Target, D-dopachrome tautomerase from Clupeocephala (possibly a single domain of it): MVKGSSGPGLVLTVSAIGATDSAEKNKEHSAKIFNFLTSELQLHEDRIGIVFTALQPHQVGKKGTVMTFLM

Starting binder, a nanobody (VHH): QVQLVESGGGLVQAGGTLKLSCAASGSTDSISVMAWYRQAPGKQRELVASIFRGGAINYADSVKGRFTISKDNAENTLYLRMNSLKPEDTAVYYCKAFELSYDYEYSYWGQGTQVTVSS

Predicted complex (target, then binder):
């Protein structure tokens, strides 16, 4: 097994409130992220995957409460 | 603001081993990727190895099997262990850190550490 090609490819998880909740938004995010990873880190695009997760404020805990009450 | 300080470079005979360190300080919680780059005289800076916060690692073909990247999260220190060194590995080695988000990217460079491999 060659170290640089061993194991599964890179999978990124991107989660946000309000910014990752549509195909159109995520298409733009994916294009920018793929461009960065291939250009700056010279990763092969076939080894990159991205999982987008849409979060609501009530799903994010902070300071003993949820973001719904901190916003 | 993130500050990166490399150390561990030096002169070594071909076939030898060196371990580089990159101490990170400042607002390090947002750093999602750290990497080593190198620049040989008269050449462009090139990626050597990278490690993501989640542990995914990538190496340039020229160093696979010889170099190992790792990170000590407790010490906020990135390492590059270089085995079986060749004269072609002679370069200034730079540490780089990235803050990545869906809508922005920031990066920080270290000052570099010289590695010289004699034949």
């Amino acid at each position: 097994m060659v170290k640089g090609s061993s194991g599964p490819g890179l999978v990124l998880t991107v989660s946000a409130i309000g910014a990752t909740d549509s195909a159109e938004k995520n298409k733009e995010h994916s294009a920018k992220i793929f461009n960065f990873l291939t250009s700056e880190l010279q990763l092969h695009e076939d080894r990159i995957g991205i999982v987008f997760t849409a979060l609501q404020p009530h799903q994010v805990g902070k300071k003993g409460t949820v973001m719904t009450f901190l916003m | 603001q993130v500050q990166l300080v490399e150390s561990g470079g030096g002169l070594v005979q071909a076939g030898g081993t060196l371990k580089l360190s990159c101490a990170a300080s400042g607002s390090t919680d947002s750093i999602s990727v750290m990497a080593w780059y190198r620049q040989a005289p008269g050449k462009q800076r090139e990626l050597v190895a990278s490690i993501f916060r989640g542990g995914a690692i990538n190496y340039a073909d020229s160093v696979k099997g010889r170099f190992t990247i790792s990170k000590d999260n407790a010490e906020n220190t990135l390492y590059l262990r270089m085995n079986s060194l060749k004269p072609e590995d002679t370069a200034v080695y730079y540490c780089k850190a990235f803050e990545l988000s869906y809508d922005y990217e920031y990066s920080y460079w270290g000052q570099g550490t010289q590695v010289t491999v004699s034949s």

The site was largely hydrophobic. The target presented His29, Phe36, Leu37, Glu40 and Leu41 on a helical surface, with Leu10, Leu12 and Ala16 in strand and Ala19, Gln42 and Leu43 in loops. Both chains are numbered sequentially, so nanobody positions do not follow an antibody numbering scheme.

All the structures and binding effects described here were computed, and none was measured. Each step was made on the current lead, the best design up to that point, and compared with it.

## Step 1: Position 52

In the binder's CDR2, Phe52 lay against five target leucines: Leu10, Leu12, Leu37, Leu41 and Leu43. The replacement was phenylalanine 52 to aspartate.

The variant was predicted to bind more weakly and was dropped. It could not be placed reliably on the target, but burying a charge among leucines would probably cost hydration with no polar partner to compensate.

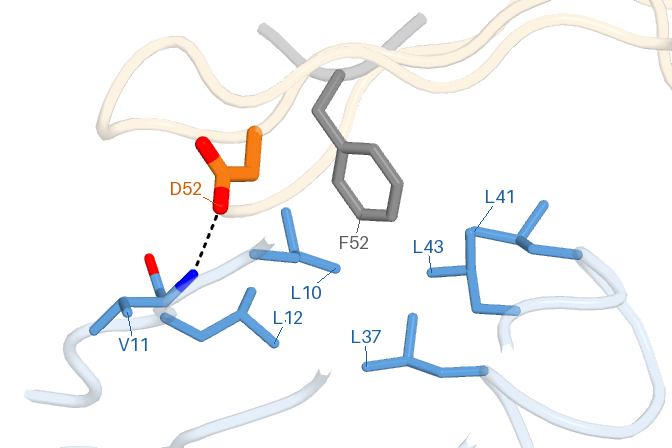
Phenylalanine 52 to aspartate, with the old side chain gray, the new one orange, and target residues including Leu10, Leu12 and Leu41 blue. The close-ups each come from a single predicted structure, whose polar contacts are dashed; the description keeps to bonds found in a majority of the models.

## Step 2: Position 105

Next came glutamate 105 to tyrosine in CDR3, where the glutamate rested on the target's Phe36.

Predicted binding tightened, and this became the current lead. Tyr105 touched both Phe36 and Glu40 of the target and hydrogen-bonded to the latter. A neutral ring likely suited Phe36 better, and removing a negative charge near Glu40 may also have helped.

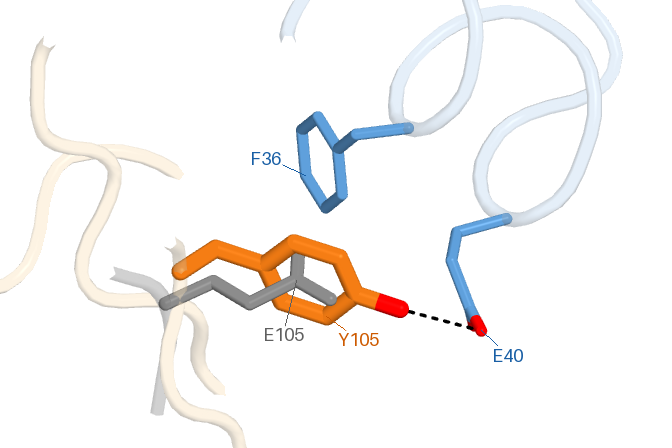
Glutamate 105 to tyrosine beside target Phe36 and Glu40.

## Step 3: Position 98

The CDR3 residue Phe98 covered target Phe36, Glu40 and Leu41. This step changed phenylalanine 98 to arginine.

The result was predicted to bind far more weakly, so Phe98 stayed. No dependable model of the complex emerged. Although arginine could in principle pair with Glu40, the ring's packing against the two nonpolar residues was probably worth much more.

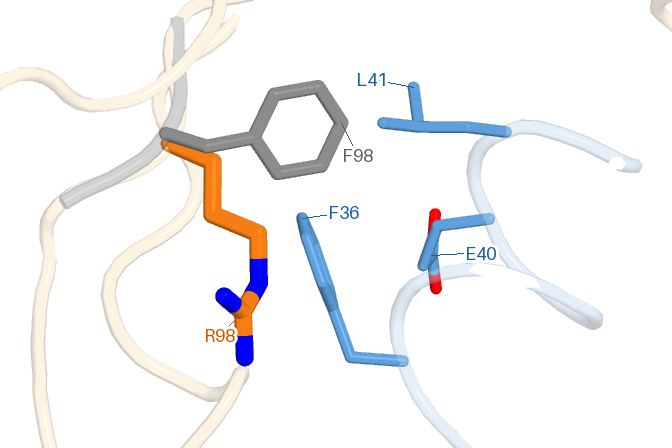
Phenylalanine 98 to arginine, overlaid on the earlier design's pose, with target Phe36, Glu40 and Leu41.

## Step 4: Positions 58 and 105

Two replacements came together, asparagine 58 to aspartate and tyrosine 105 to asparagine. Asn58 in CDR2 had touched target Leu43, while Tyr105 had contacted Phe36 and hydrogen-bonded to Glu40.

Modelled binding was much weaker, and neither was kept. The binding geometry was uncertain. A new charge beside Leu43 and the loss of a ring on Phe36 were both plausible costs, but their shares could not be separated.

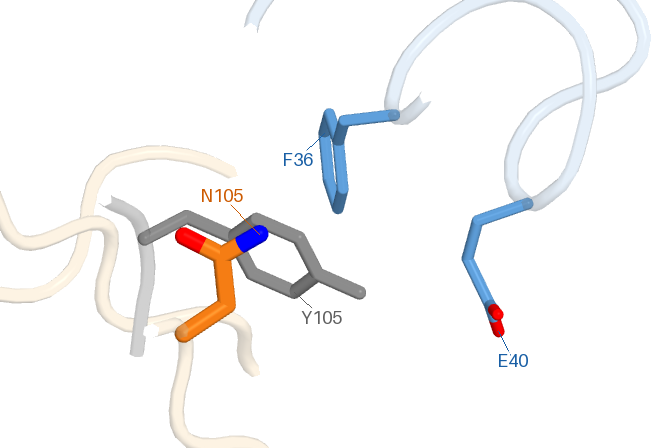
Tyrosine 105 to asparagine near target Phe36 and Glu40.

## Step 5: Position 52

This step changed phenylalanine 52 to leucine, at the binder position that faced the five target leucines.

The design was expected to bind more weakly, and Phe52 was retained. There was no trustworthy arrangement to inspect. Since leucine fell short as well as aspartate, hydrophobicity alone seemed insufficient, and the patch may have needed the breadth of a ring.

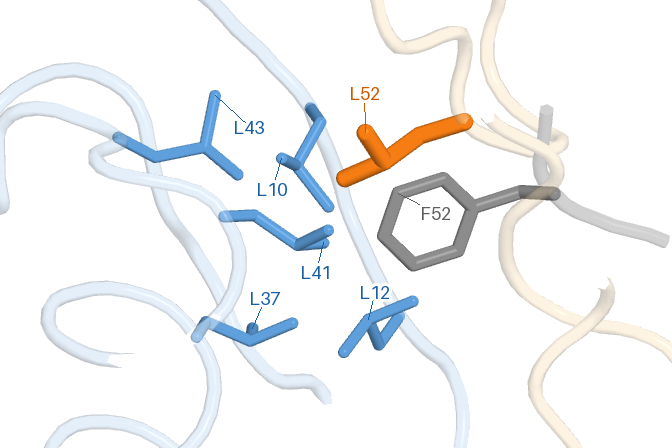
Phenylalanine 52 to leucine among target Leu10, Leu12, Leu37, Leu41 and Leu43.

## Step 6: Position 33

In CDR1, Val33 sat against the target's Leu41. The replacement was valine 33 to serine.

Predicted binding weakened sharply, and the variant was discarded without a convincing docked structure. Serine is smaller and polar, so it probably removed nonpolar cover from Leu41, a residue also contacted by the binder's Leu47, Phe52 and Phe98.

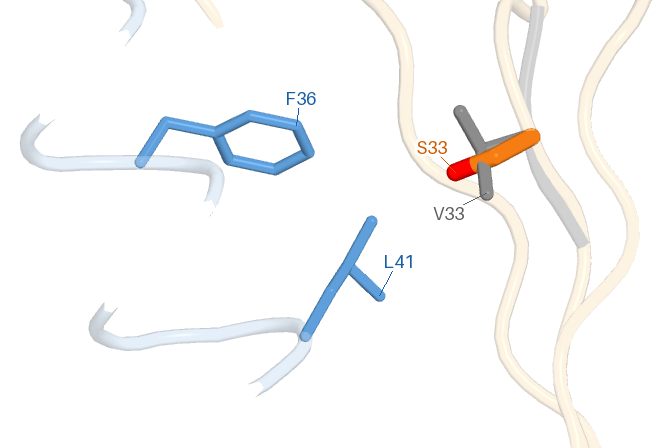
Valine 33 to serine, superimposed on the earlier design's pose, with target Phe36 and Leu41.

## Step 7: Position 33

The same contact with target Leu41 was altered by changing valine 33 to tryptophan.

This too was predicted to bind far more weakly, leaving valine in place. Its position on the target was unresolved, but the bulky indole likely crowded its neighbours. Taken with serine, the result suggested a space suited to a compact hydrophobic side chain.

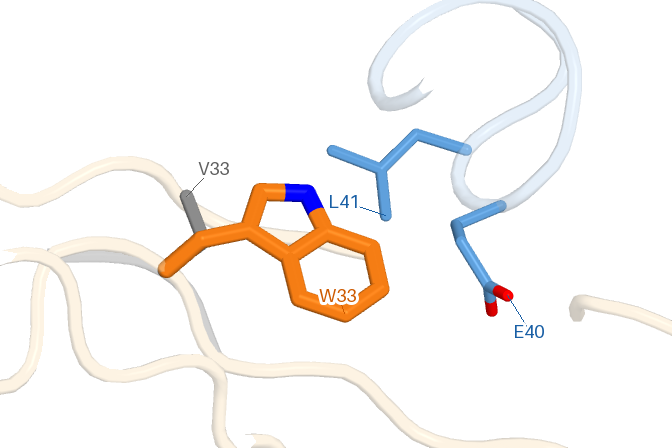
Valine 33 to tryptophan, placed on the earlier design's pose, with target Glu40 and Leu41.

## Step 8: Position 105

Changing tyrosine 105 to phenylalanine removed the hydroxyl from a binder residue that touched target Phe36 and hydrogen-bonded to Glu40.

Predicted binding was about the same, and the current lead kept tyrosine. Phe105 contacted target Lys32, Ile33 and Phe36, with no bond to Glu40. Either that bond contributed little or the new packing offset its loss.

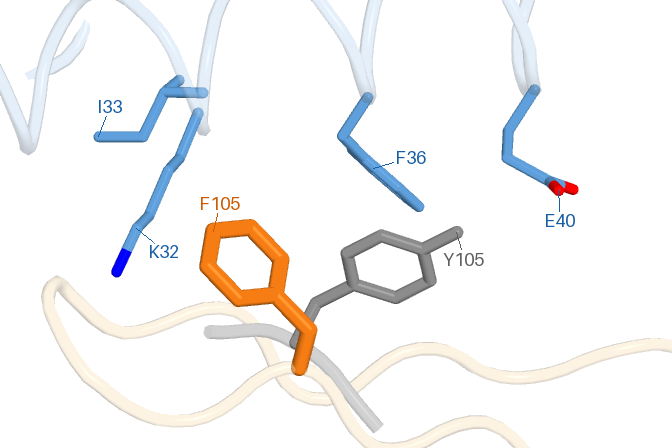
Tyrosine 105 to phenylalanine with target Lys32, Ile33, Phe36 and Glu40.

## Step 9: Position 105

The next replacement, tyrosine 105 to methionine, put a flexible chain in place of the ring that met target Phe36 and Glu40.

Computed binding hardly moved, so tyrosine again remained. Met105 reached the target's Lys32, Ile33 and Phe36, just as phenylalanine had. The position apparently needed nonpolar surface more than an aromatic ring.

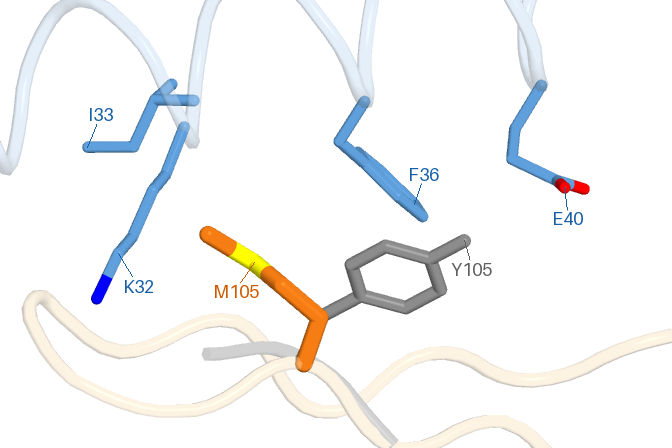
Tyrosine 105 to methionine with target Lys32, Ile33, Phe36 and Glu40.

## Step 10: Position 56

Ala56 in CDR2 only grazed the target's Leu10. This step changed alanine 56 to phenylalanine.

The variant was predicted to bind more tightly and became the current lead. Phe56 lay against target Gly9, Leu10, Leu43 and Arg47, probably extending the hydrophobic contact made by the binder's Phe52. The gain came even though Tyr105 lost its hydrogen bond to target Glu40.

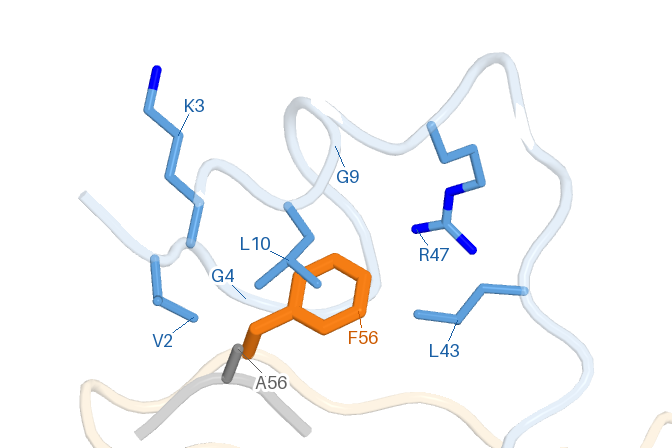
Alanine 56 to phenylalanine with target residues including Gly9, Leu10, Leu43 and Arg47.

## Step 11: Position 56

With the binder's ring now on target Gly9, Leu10, Leu43 and Arg47, the replacement was phenylalanine 56 to glycine.

Weaker binding was predicted, and Phe56 stayed. Gly56 merely brushed target Gly4, Ser5 and Ser6. The hydrogen bond from binder Tyr105 to Glu40 returned, but it seemed to be worth less than the lost packing.

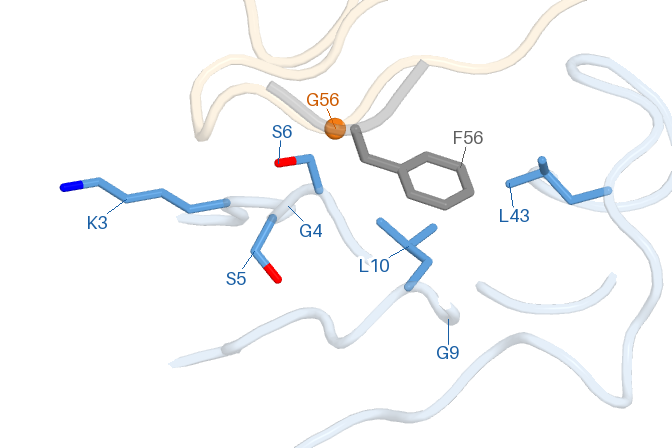
Phenylalanine 56 to glycine with target residues including Gly4, Ser5, Ser6, Leu10 and Leu43.

## Step 12: Positions 53 and 56

This step combined arginine 53 to serine with phenylalanine 56 to glycine in CDR2. Arg53 had made glancing contact with target Val2, and Phe56 had covered the patch around Leu10 and Leu43.

The pair was modelled to bind more weakly and was set aside. Neither new residue held a consistent contact with the target. Losing the ring could have explained this, given step 11, while the effect of Ser53 remained unknown.

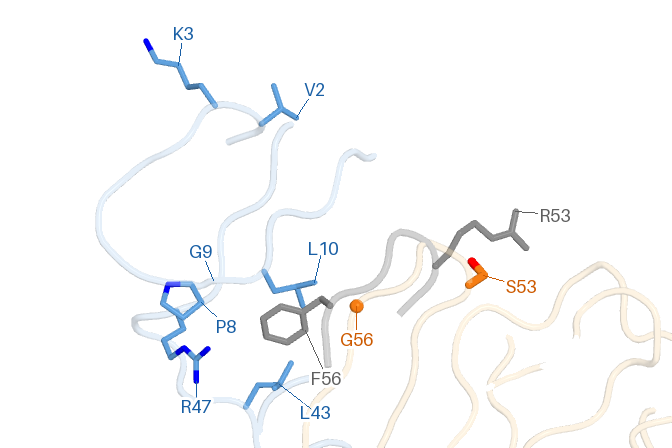
Arginine 53 to serine and phenylalanine 56 to glycine, with target residues including Val2, Leu10 and Leu43.

## Step 13: Positions 55 and 96

Glycine 55 to asparagine was paired with lysine 96 to tyrosine. Gly55 in CDR2 had scarcely reached target Gly4, whereas Lys96 in CDR3 had formed a salt bridge with Glu40.

Far weaker binding was predicted, and both were dropped. The complex could not be modelled with confidence. Removing the charged partner of Glu40 was a likely cause, though replacing a glycine can also strain a loop, and neither was tested alone.

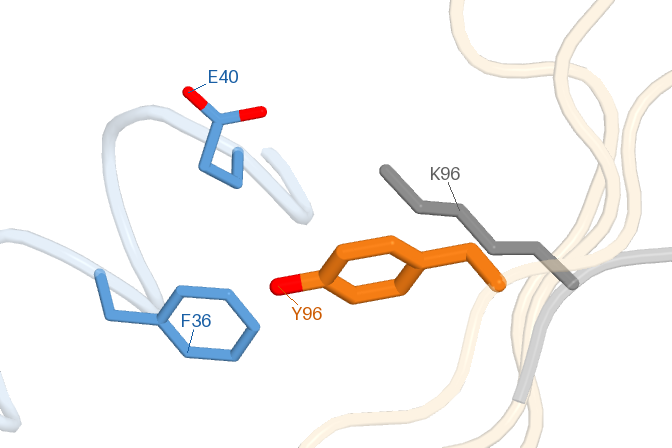
Lysine 96 to tyrosine near target Phe36 and Glu40.

## Step 14: Position 102

Tyr102 in CDR3 touched target Ala16, Ala19 and His29, with a backbone hydrogen bond to His29. The replacement was tyrosine 102 to tryptophan.

This design was expected to bind more weakly and was not adopted. Trp102 kept the same partners and the backbone bond, so the contacts did not explain the decline.

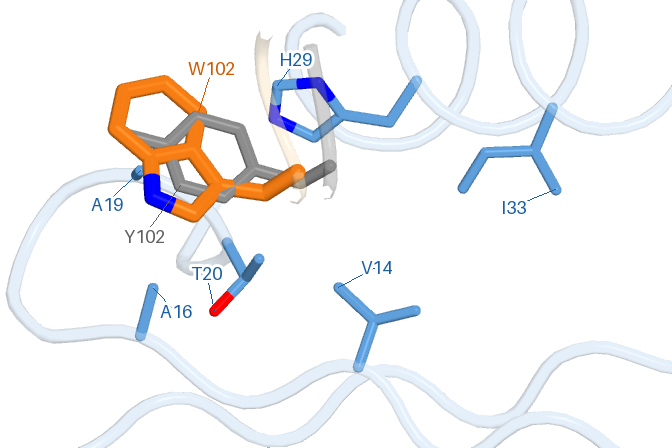
Tyrosine 102 to tryptophan with target residues including Ala16, Ala19 and His29.

## Step 15: Positions 32 and 57

Serine 32 to asparagine in CDR1 came with isoleucine 57 to threonine in CDR2. Neither original residue had a persistent contact with the target.

Together they were predicted to tighten binding, and both entered the current lead. The new residues made no lasting target contact either, and the binder's framework Tyr37 lost its hydrogen bond to the backbone of target Glu40. The contacts left the gain unexplained, and neither replacement could be credited individually.

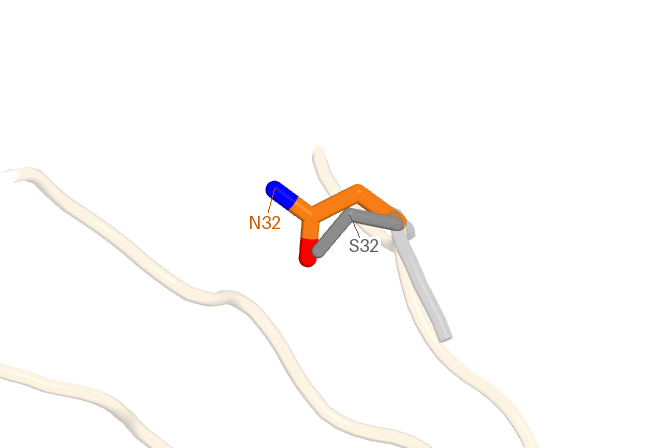
Serine 32 to asparagine, with no target residue near enough to be drawn.

## Step 16: Position 105

By now the binder's Tyr105 rested only on target Phe36. This step changed tyrosine 105 to leucine.

Tighter binding was predicted, making this the current lead. Leu105 had the same single partner, so the contacts alone gave no reason. Its compact branched shape may have fitted Phe36 better. Phenylalanine and methionine had only matched tyrosine, although they were tried in an earlier design.

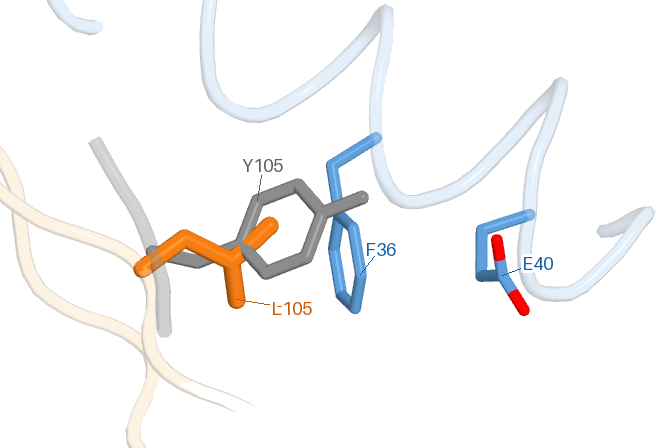
Tyrosine 105 to leucine beside target Phe36 and Glu40.

## Step 17: Position 102

In the current lead, Tyr102 contacted target Val14, Ala16, Ala19 and His29. The replacement was tyrosine 102 to methionine.

The variant was predicted to bind more weakly, so tyrosine stayed. Met102 touched target Val14, Thr20 and His29 but left both alanines. With tryptophan also disfavoured, this patch seemed to prefer tyrosine's particular size and shape.

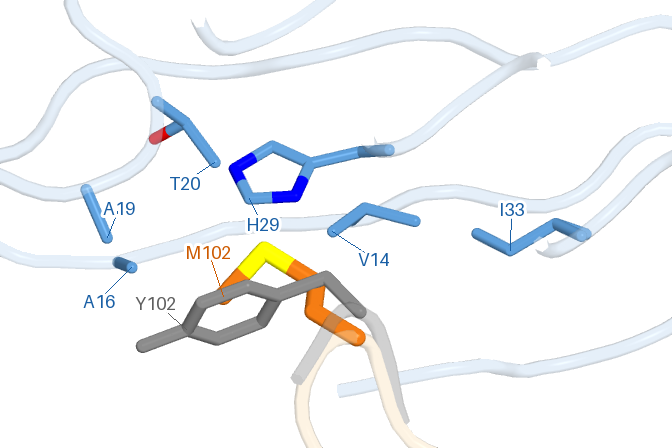
Tyrosine 102 to methionine with target residues including Val14, Ala16, Ala19, Thr20 and His29.

## The resulting design and what the target wanted

The best design overall: QVQLVESGGGLVQAGGTLKLSCAASGSTDSINVMAWYRQAPGKQRELVASIFRGGFTNYADSVKGRFTISKDNAENTLYLRMNSLKPEDTAVYYCKAFELSYDYLYSYWGQGTQVTVSS

It carried serine 32 to asparagine, alanine 56 to phenylalanine, isoleucine 57 to threonine and glutamate 105 to leucine, the last by way of tyrosine. It was predicted to bind far more tightly than the starting nanobody, and its interface was modelled with confidence.

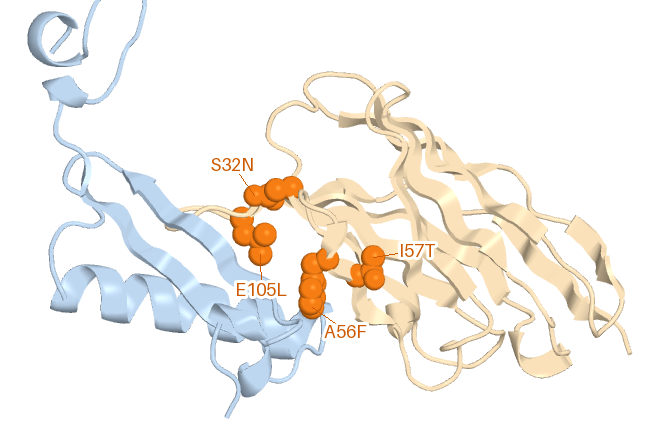
The whole final complex, with the target pale blue, the binder pale orange, and side chains that differ from the start as orange spheres.

The predictions favoured broad hydrophobic cover of the target's leucine patch and Phe36. On the binder, that meant phenylalanines at 52 and 56 over the leucines, flanked by Leu47 and Asn58, and Phe98, Leu100 and a nonpolar residue at 105 around Phe36, with leucine the preferred one there. They also favoured a compact valine at 33 and tyrosine at 102. The main polar anchor was target Glu40, which in the final model had a salt bridge from Lys96 and a hydrogen bond from Tyr37.

The predictions argued against charge at binder positions 52 and 98, giving up the ring at 52 or 56, a polar or bulky residue at 33, and tryptophan or methionine at 102. Keeping Lys96 and Gly55, and avoiding aspartate at 58 and asparagine at 105, also looked prudent, though that evidence came only from paired replacements.